# Tuning a nanobody against glycine cleavage system H protein

The target is glycine cleavage system H protein from *Anaeromyxobacter dehalogenans*.

Target sequence: MEIPEDLRYTREHEWARRKGSAIVVGITDFAQQQLGDVVYVELPDVGDPVKKGESFGVVESTKAVSELFAPISGKVIEVNDPLSDAPETINEDPYEEGWMITIEPSDPKDLEALMDAAAYKAFVEEQE

Starting nanobody, numbered sequentially along the chain: EVQLVESGGGVVQPGGSLRLSCAASGFTFRFALLAWYRQAAGIERELIASIIGRASIDYVDSVKGRFTISRDNSENTMYLQMNSLRAEDTGLYYCARGPYFLGPTLYWGQGTLVTVSS

Here is the predicted structure of the unmutated complex.
């Protein structure tokens, strides 16, 4: 199970990466392992507002379905459109090619409230 | 604050129809995992219909062909059209959000009573 040290994490197993003034979002290696083979993803449109803790999309695997939750509030400025045709990319490369949306945050400080890698690792180990 | 408010319950004769509504607020409705549950007296709540995203709809066998779940994202409202009602359909009907894989538990409405009696 891979947990990159430079990311921030939610209790709903999303990761957030700083990219300049923007935040890139996807789901963790743990989440994709637990979901299994992803067959469908539904993401917002560029320009859509998102709110911290509210859903920004849906992911469905052969085993389960889940909403995707925004780690911070802001506006969607980029969407990984190729995922619609190749959702298995989320399984294969969750932290790079499997990114989902890029958010222009309403408050850049909101990222600092999320778990770091050590906190997320401890959180995941408590759930086992 | 998540709010789910059911309406449209009432008393109806066997073979009749009702349309239930679930008005939702306090969350992003467009992507929500939404469902109808019912609870007959003395029994656990049972899932009867679910709707996920734009098109993924499931029903339990006992209501297939008689009930139709739908959603209107512009009105933040979920519906349950119930046709050919039977006495065993009597109960409290709840709308719900969730459950989520690896996520939090269900959020419930207050319920709306459906009574099917002759």
């Amino acid at each position: 199970m891979e947990i990159p040290e430079d990311l921030r994490y939610t209790r709903e197993h999303e990761w957030a990466r700083r990219k300049g003034s923007a935040i890139v979002v996807g789901i963790t290696d743990f989440a994709q392992q637990q979901l299994g083979d992803v067959v469908y993803v539904e993401l917002p449109d560029v320009g859509d507002p998102v709110k911290k803790g509210e859903s920004f999309g849906v992911v469905e695997s052969t085993k389960a379905v889940s909403e995707l939750f925004a780690p911070i509030s802001g506006k969607v400025i980029e969407v990984n459109d190729p995922l619609s045709d190749a959702p298995e990319t989320i399984n294969e490369d969750p932290y790079e090619e499997g990114w989902m949306i890029t958010i222009e945050p309403s408050d850049p400080k909101d990222l600092e409230a999320l778990m770091d890698a050590a906190a997320y690792k401890a959180f995941v180990e408590e759930q086992e | 604050e998540v709010q789910l408010v059911e309406s449209g319950g009432g008393v109806v004769q066997p073979g009749g129809s009702l349309r239930l509504s679930c008005a939702a607020s306090g969350f992003t409705f467009r992507f929500a995992l939404l469902a109808w549950y019912r609870q007959a007296a003395g029994i656990e709540r049972e899932l009867i219909a679910s709707i996920i995203g734009r098109a993924s709809i499931d029903y339990v066998d006992s209501v297939k062909g008689r009930f139709t779940i739908s959603r209107d994202n512009s009105e933040n409202t979920m519906y349950l059209q119930m046709n050919s009602l039977r006495a065993e359909d009597t109960g409290l009907y709840y709308c719900a959000r969730g459950p989520y894989f690896l996520g939090p538990t269900l959020y419930w409405g207050q319920g709306t009573l459906v009574t099917v009696s002759s």

Every structure and binding outcome here is a computed prediction, not a laboratory measurement.

## Round 1: Gly53→Arg, Tyr100→Glu, Leu106→Val

Honestly, this triple mutant looks like a step backward in the predictions. The binder's Tyr100, in CDR3, rests against target Glu67 and Phe69. Glutamate gives up Phe69 and puts a negative charge beside Glu67, which probably outweighs the new salt bridge from CDR2's Arg53 to target Glu60. Binder position 106 makes no lasting contact either way. The start remains the parent sequence.

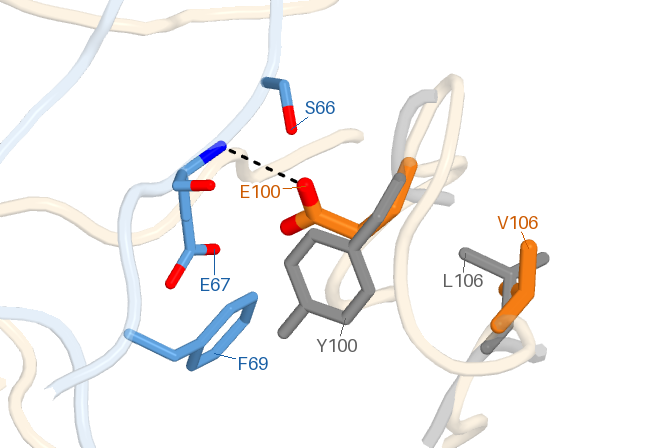
Tyr100→Glu and Leu106→Val, with old side chains gray, new ones orange, and target Ser66, Glu67 and Phe69 blue. Dashes in these pictures mark polar contacts in a single prediction; the text counts only contacts that most of the models share.

## Round 2: Gly53→Arg, Arg54→Glu, Phe101→Tyr

In the model, these changes render the binder slightly less sticky, so they are dropped. Binder Arg53 again reaches target Glu60, and Tyr101 adds a hydrogen bond to the backbone of target Gln34. But reversing the charge at binder position 54 removes a salt bridge to target Glu42, which may offset those gains.

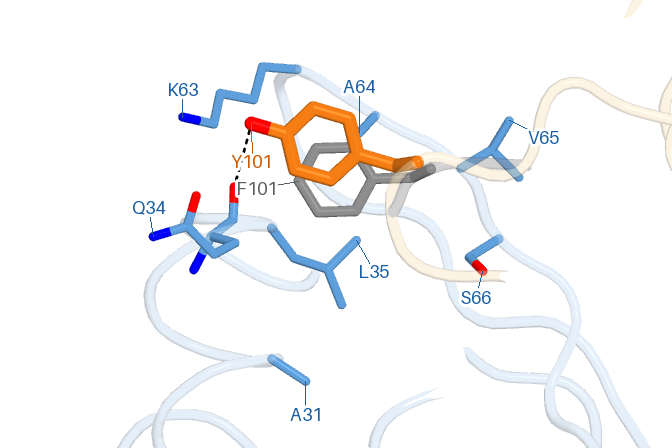
Phe101→Tyr beside target Gln34, Leu35 and Ala64.

## Round 3: Tyr100→Ser, Gly103→Asn

Following these two CDR3 changes, the complex is predicted to be far more stable. Ser100 hydrogen-bonds to target Ser66 and the backbone of Glu67. Asn103 lies against target Glu12 and takes over the Phe69 contact that tyrosine held.

Binder residues 101 and 102 also gain backbone hydrogen bonds to target Val65 and Ser66, suggesting that the smaller serine lets the loop settle along this strand. Neither change is tested alone, and both enter the parent sequence.

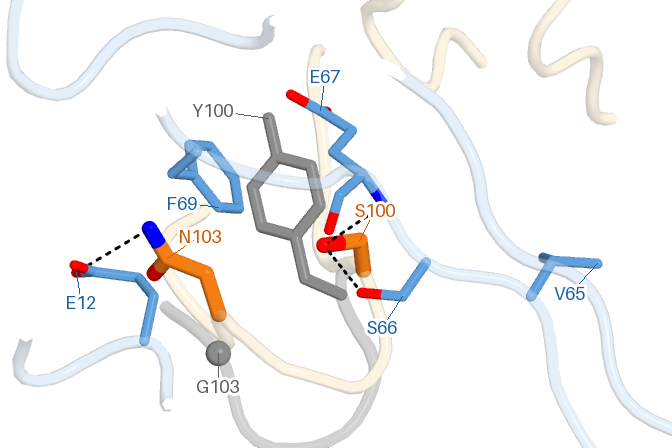
Tyr100→Ser and Gly103→Asn with target Glu12, Ser66, Glu67 and Phe69.

## Round 4: Phe31→Val

As a result of Phe31→Val, predicted affinity falls sharply. In the parent sequence, this CDR1 ring covers two stretches of the target, Glu42 to Pro44 and Ser55 to Val58. Valine is hydrophobic but presumably too short to span them. The variant cannot be placed reliably on the target, and Phe31 stays.

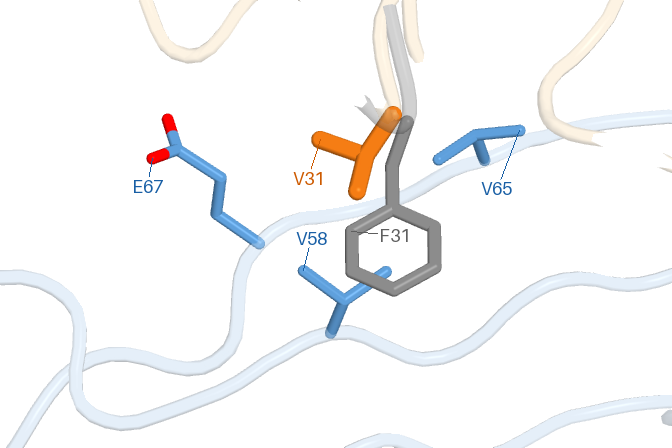
Phe31→Val, with the old binder laid onto the new pose, near target Val58, Val65 and Glu67.

## Round 5: Phe31→Gln, Arg97→Asn

Next come Phe31→Gln and Arg97→Asn, and the result is modelled as a far looser binder than the parent sequence. The pair removes both the CDR1 ring and CDR3's salt bridge to target Glu67. The pose is too uncertain to read new contacts from, and neither change is kept.

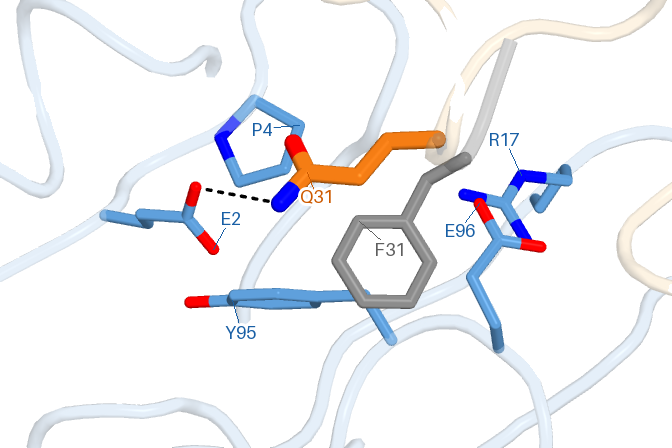
Phe31→Gln, with the old binder laid onto the new pose, near target Arg17, Tyr95 and Glu96.

## Round 6: Arg54→Glu, Phe101→Gln

This pair is predicted to reduce affinity and is set aside. Binder Glu54 keeps its backbone hydrogen bond to target Glu42, but like charges now meet where a salt bridge was. Binder Gln101 still touches target Leu35 and Ala64 while losing Gln34. Repulsion and reduced hydrophobic cover could both contribute.

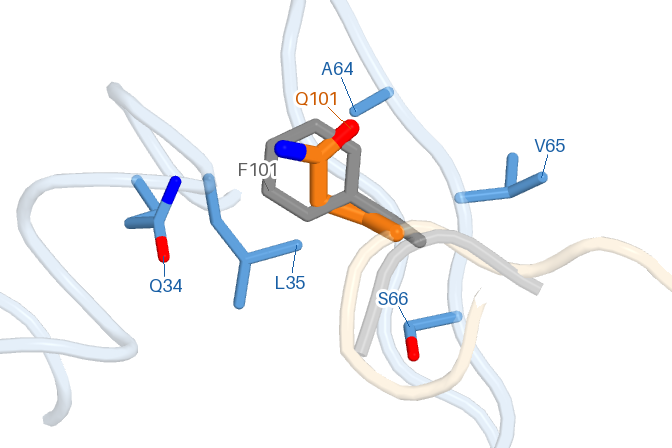
Phe101→Gln beside target Gln34, Leu35 and Ala64.

## Round 7: Thr28→Asn, Phe31→Tyr, Leu33→Arg

This CDR1 triple mutant looks like a setback in the model, so the parent sequence stands. Binder residue 28 moves from target Glu54 to Ser55, Tyr31 loses target Leu43 and Pro44, and Arg33 leans on target Val65. The whole pose shifts, breaking the bridge from binder Arg97 to target Glu67. No single change can be blamed.

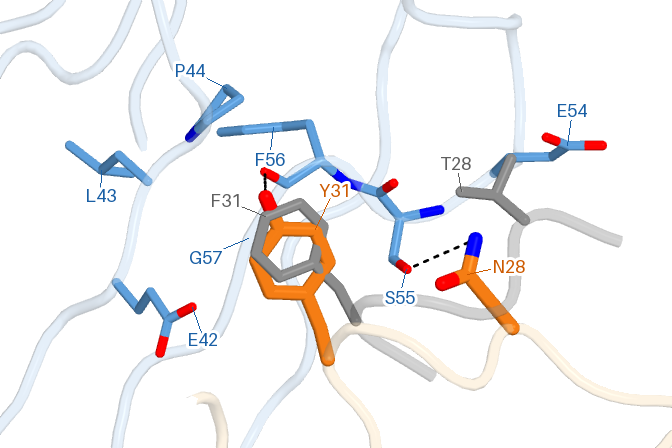
Phe31→Tyr and Thr28→Asn with target Leu43, Pro44, Glu54, Ser55 and Phe56.

## Round 8: Arg54→Lys, Phe101→Val, Leu102→Asn

These changes leave the modelled binder less sticky, and none carries forward. Lys54 keeps the positive charge but not the salt bridge to target Glu42. In CDR3, Val101 and Asn102 let go of the target's helical Ala31, Gln34 and Leu35, a patch that seems to need bulky hydrophobic partners.

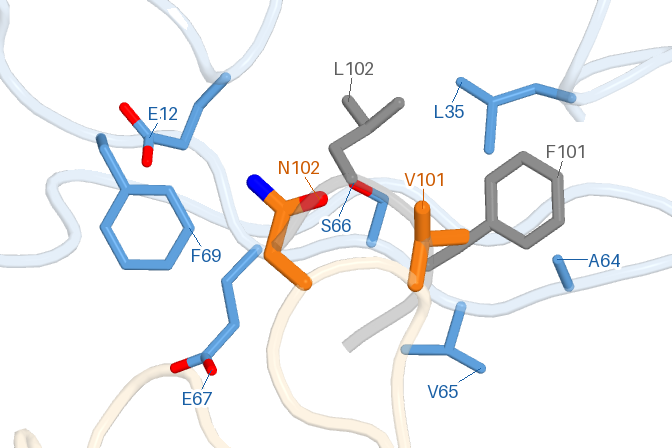
Phe101→Val and Leu102→Asn with target Glu12, Leu35, Ser66 and Phe69.

## Round 9: Leu33→Glu, Asn103→His

After these changes, the computed complex is far less stable, and both are discarded. Binder His103 keeps asparagine's contacts and adds a hydrogen bond to target Glu12. The likelier problem is binder Glu33, which retains its backbone bond to target Glu67 but presses one acid against another.

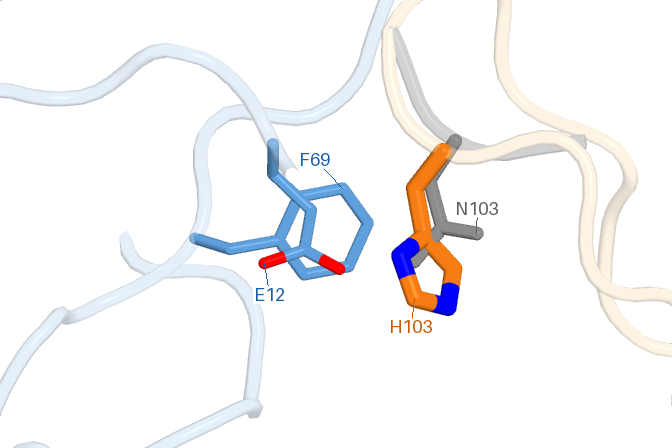
Asn103→His beside target Glu12 and Phe69.

## Round 10: Arg54→Ser, Ala55→Arg, Leu102→Phe

With these three changes, predicted affinity increases. In CDR2, Ser54 trades its salt bridge for hydrogen bonds to target Tyr40 and Glu42. Arg55, replacing an alanine without a steady partner, lies against target Tyr40 and pairs with Glu60.

In CDR3, Phe102 keeps leucine's contacts with target Ala31 and Ser66 and adds Glu12, His13 and Leu35, plausibly filling the space better. Either loop could supply the gain, and all three changes join the parent sequence.

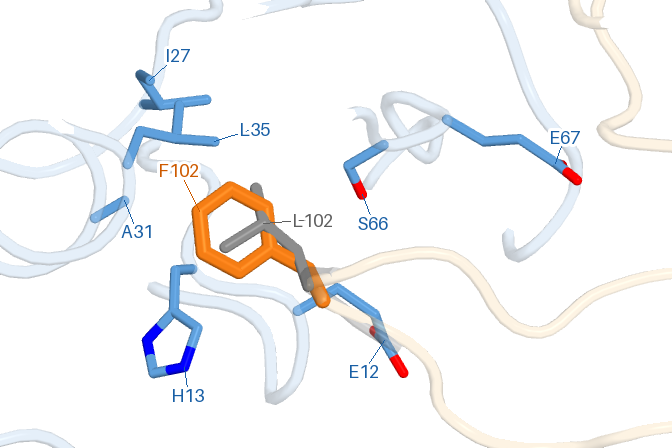
Leu102→Phe among target Glu12, His13, Ala31, Leu35 and Ser66.

## Round 11: Ser54→Arg, Ile57→Thr, Phe101→Tyr

This combination is predicted to bind about as tightly as the parent sequence, which stays in place. Binder Arg54 regains its bridge to target Glu42, while Thr57 loses target Val65. Binder Tyr101 hydrogen-bonds to the backbone of target Gln34 but drops its backbone bond to Val65. Gains and losses appear to cancel.

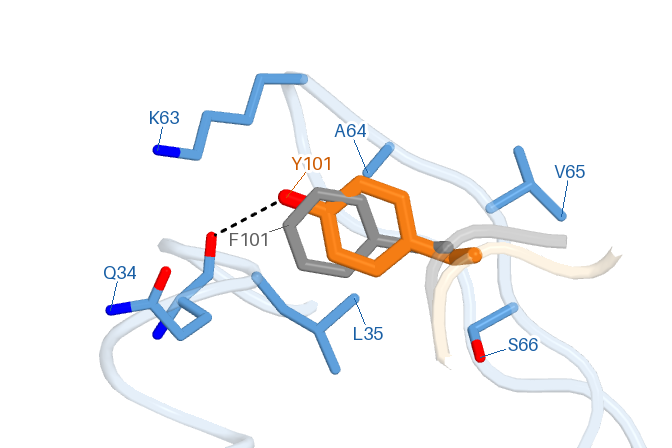
Phe101→Tyr with target Gln34, Leu35, Ala64 and Val65.

## Round 12: Gly53→Arg, Arg55→Gly

Moving the arginine along CDR2 is computed to reduce affinity, so it stays at 55. Binder Arg53 takes over the same partners, target Tyr40 and Glu60, so these contacts do not explain the drop. Farther away, binder Thr28 loses some contact with target Glu54, which may matter.

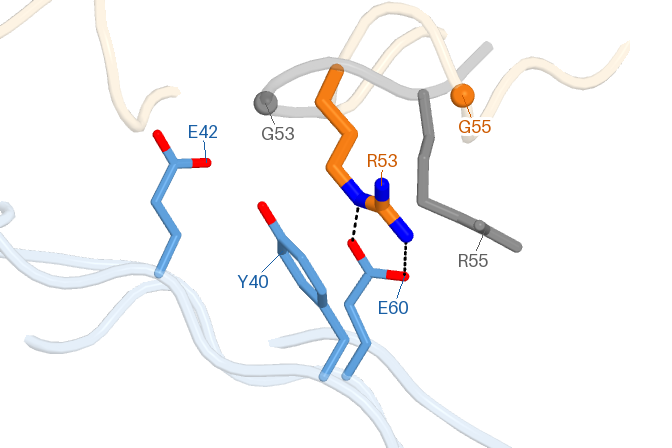
Gly53→Arg and Arg55→Gly, with the old binder laid onto the new pose, near target Tyr40, Glu42 and Glu60.

## Round 13: Gly53→Lys, Arg97→Asn, Ser100→Leu

Frankly, this mutant looks like a large step backward in predicted binding, and it is dropped. Binder Lys53 gains a salt bridge to target Glu42, but Asn97 loses the one to target Glu67, and Leu100 cannot make serine's hydrogen bond to target Ser66. Both variants lacking Arg97 fare very poorly, hinting that its charge matters, though neither isolates it.

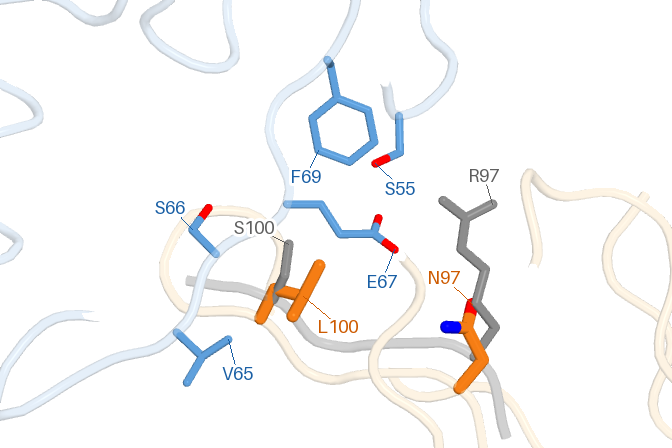
Ser100→Leu and Arg97→Asn with target Ser66, Glu67 and Phe69.

## Round 14: Arg30→Lys

With Arg30→Lys, predicted affinity roughly holds. The CDR1 arginine bridges to target Asp45 and Asp48, while lysine reaches only Asp48. One salt bridge may be enough here, but the parent sequence keeps arginine.

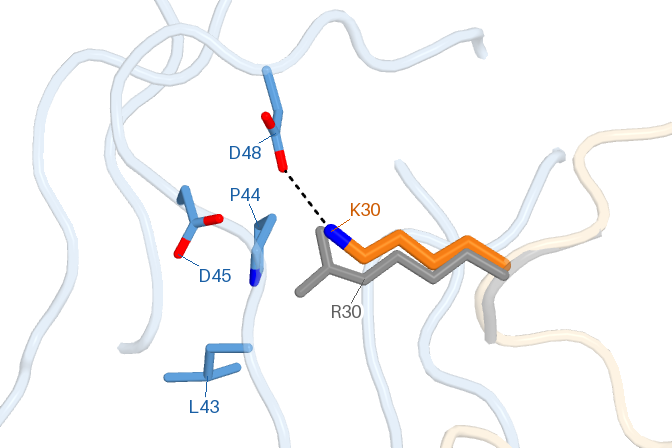
Arg30→Lys beside target Asp45 and Asp48.

## Round 15: Leu33→Arg

Now Leu33→Arg is evaluated alone, and the result is a tighter predicted binder that becomes the parent sequence. Both residues make the same backbone hydrogen bond to target Glu67, so direct contacts do not explain the gain. Positive charge may suit this acidic neighborhood, consistent with glutamate's showing in round 9. Binder Ser100 also trades its bond to target Ser66 for contacts with Glu67 and Phe69.

The loss in round 7 therefore probably came from the accompanying changes or from the different background.

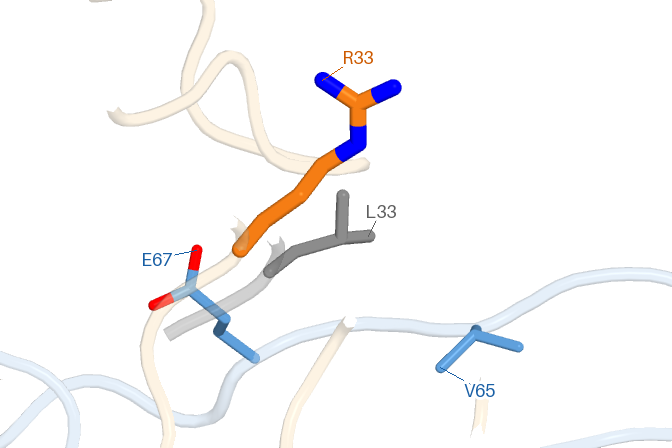
Leu33→Arg beside target Val65 and Glu67.

## Round 16: Arg55→Leu, Phe101→Tyr, Phe102→Tyr

This trio reduces predicted affinity and is not kept. Binder Leu55 still touches target Tyr40 but removes a positive charge. Both CDR3 tyrosines lose target Gln34, and Tyr102 also loses target Leu35 while gaining a hydrogen bond to the Ala31 backbone. The hydroxyls may keep the rings from seating closely.

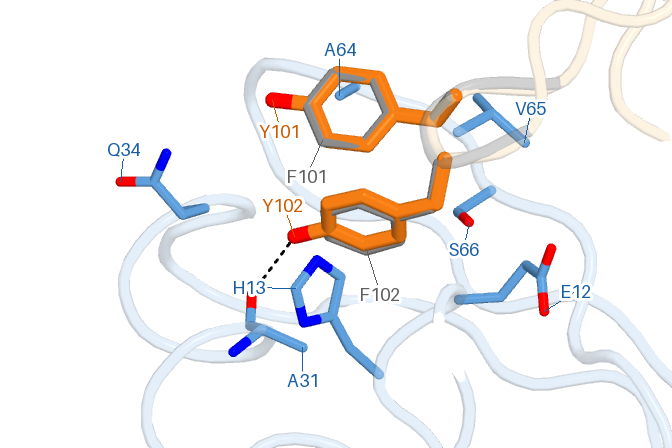
Phe102→Tyr and Phe101→Tyr with target Glu12, His13, Ala31, Gln34 and Ala64.

## What this target wants

The best design comes from round 15 and is predicted to bind far better than the start. It carries Leu33→Arg, Arg54→Ser, Ala55→Arg, Tyr100→Ser, Leu102→Phe and Gly103→Asn.

Final sequence: EVQLVESGGGVVQPGGSLRLSCAASGFTFRFARLAWYRQAAGIERELIASIIGSRSIDYVDSVKGRFTISRDNSENTMYLQMNSLRAEDTGLYYCARGPSFFNPTLYWGQGTLVTVSS

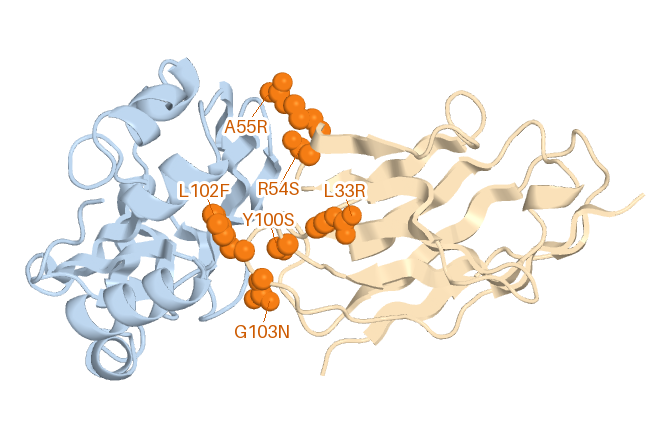
The final complex, with the target pale blue, the binder pale orange and side chains that differ from the start as orange spheres.

The predictions favor three binder phenylalanines: Phe31 across the target strands around Glu42 and Phe56, and Phe101 and Phe102 against the helical patch at Gln34 and Leu35. The evidence is most direct for Phe31.

Around those rings, they favor positive charge at binder positions 30, 33 and 97, facing target Asp45, Asp48 and Glu67, and probably at 55, beside target Tyr40. Small polar side chains at binder positions 28, 54, 100 and 103 supply hydrogen bonds to target glutamates.

They argue against shrinking the rings, removing Arg97, or placing acids at binder positions 33, 54 or 100. Tyrosine in place of the rings and positive charge at 53 never appear in an improved design. Most of these cautions rest on combined changes, so their individual effects remain inferences.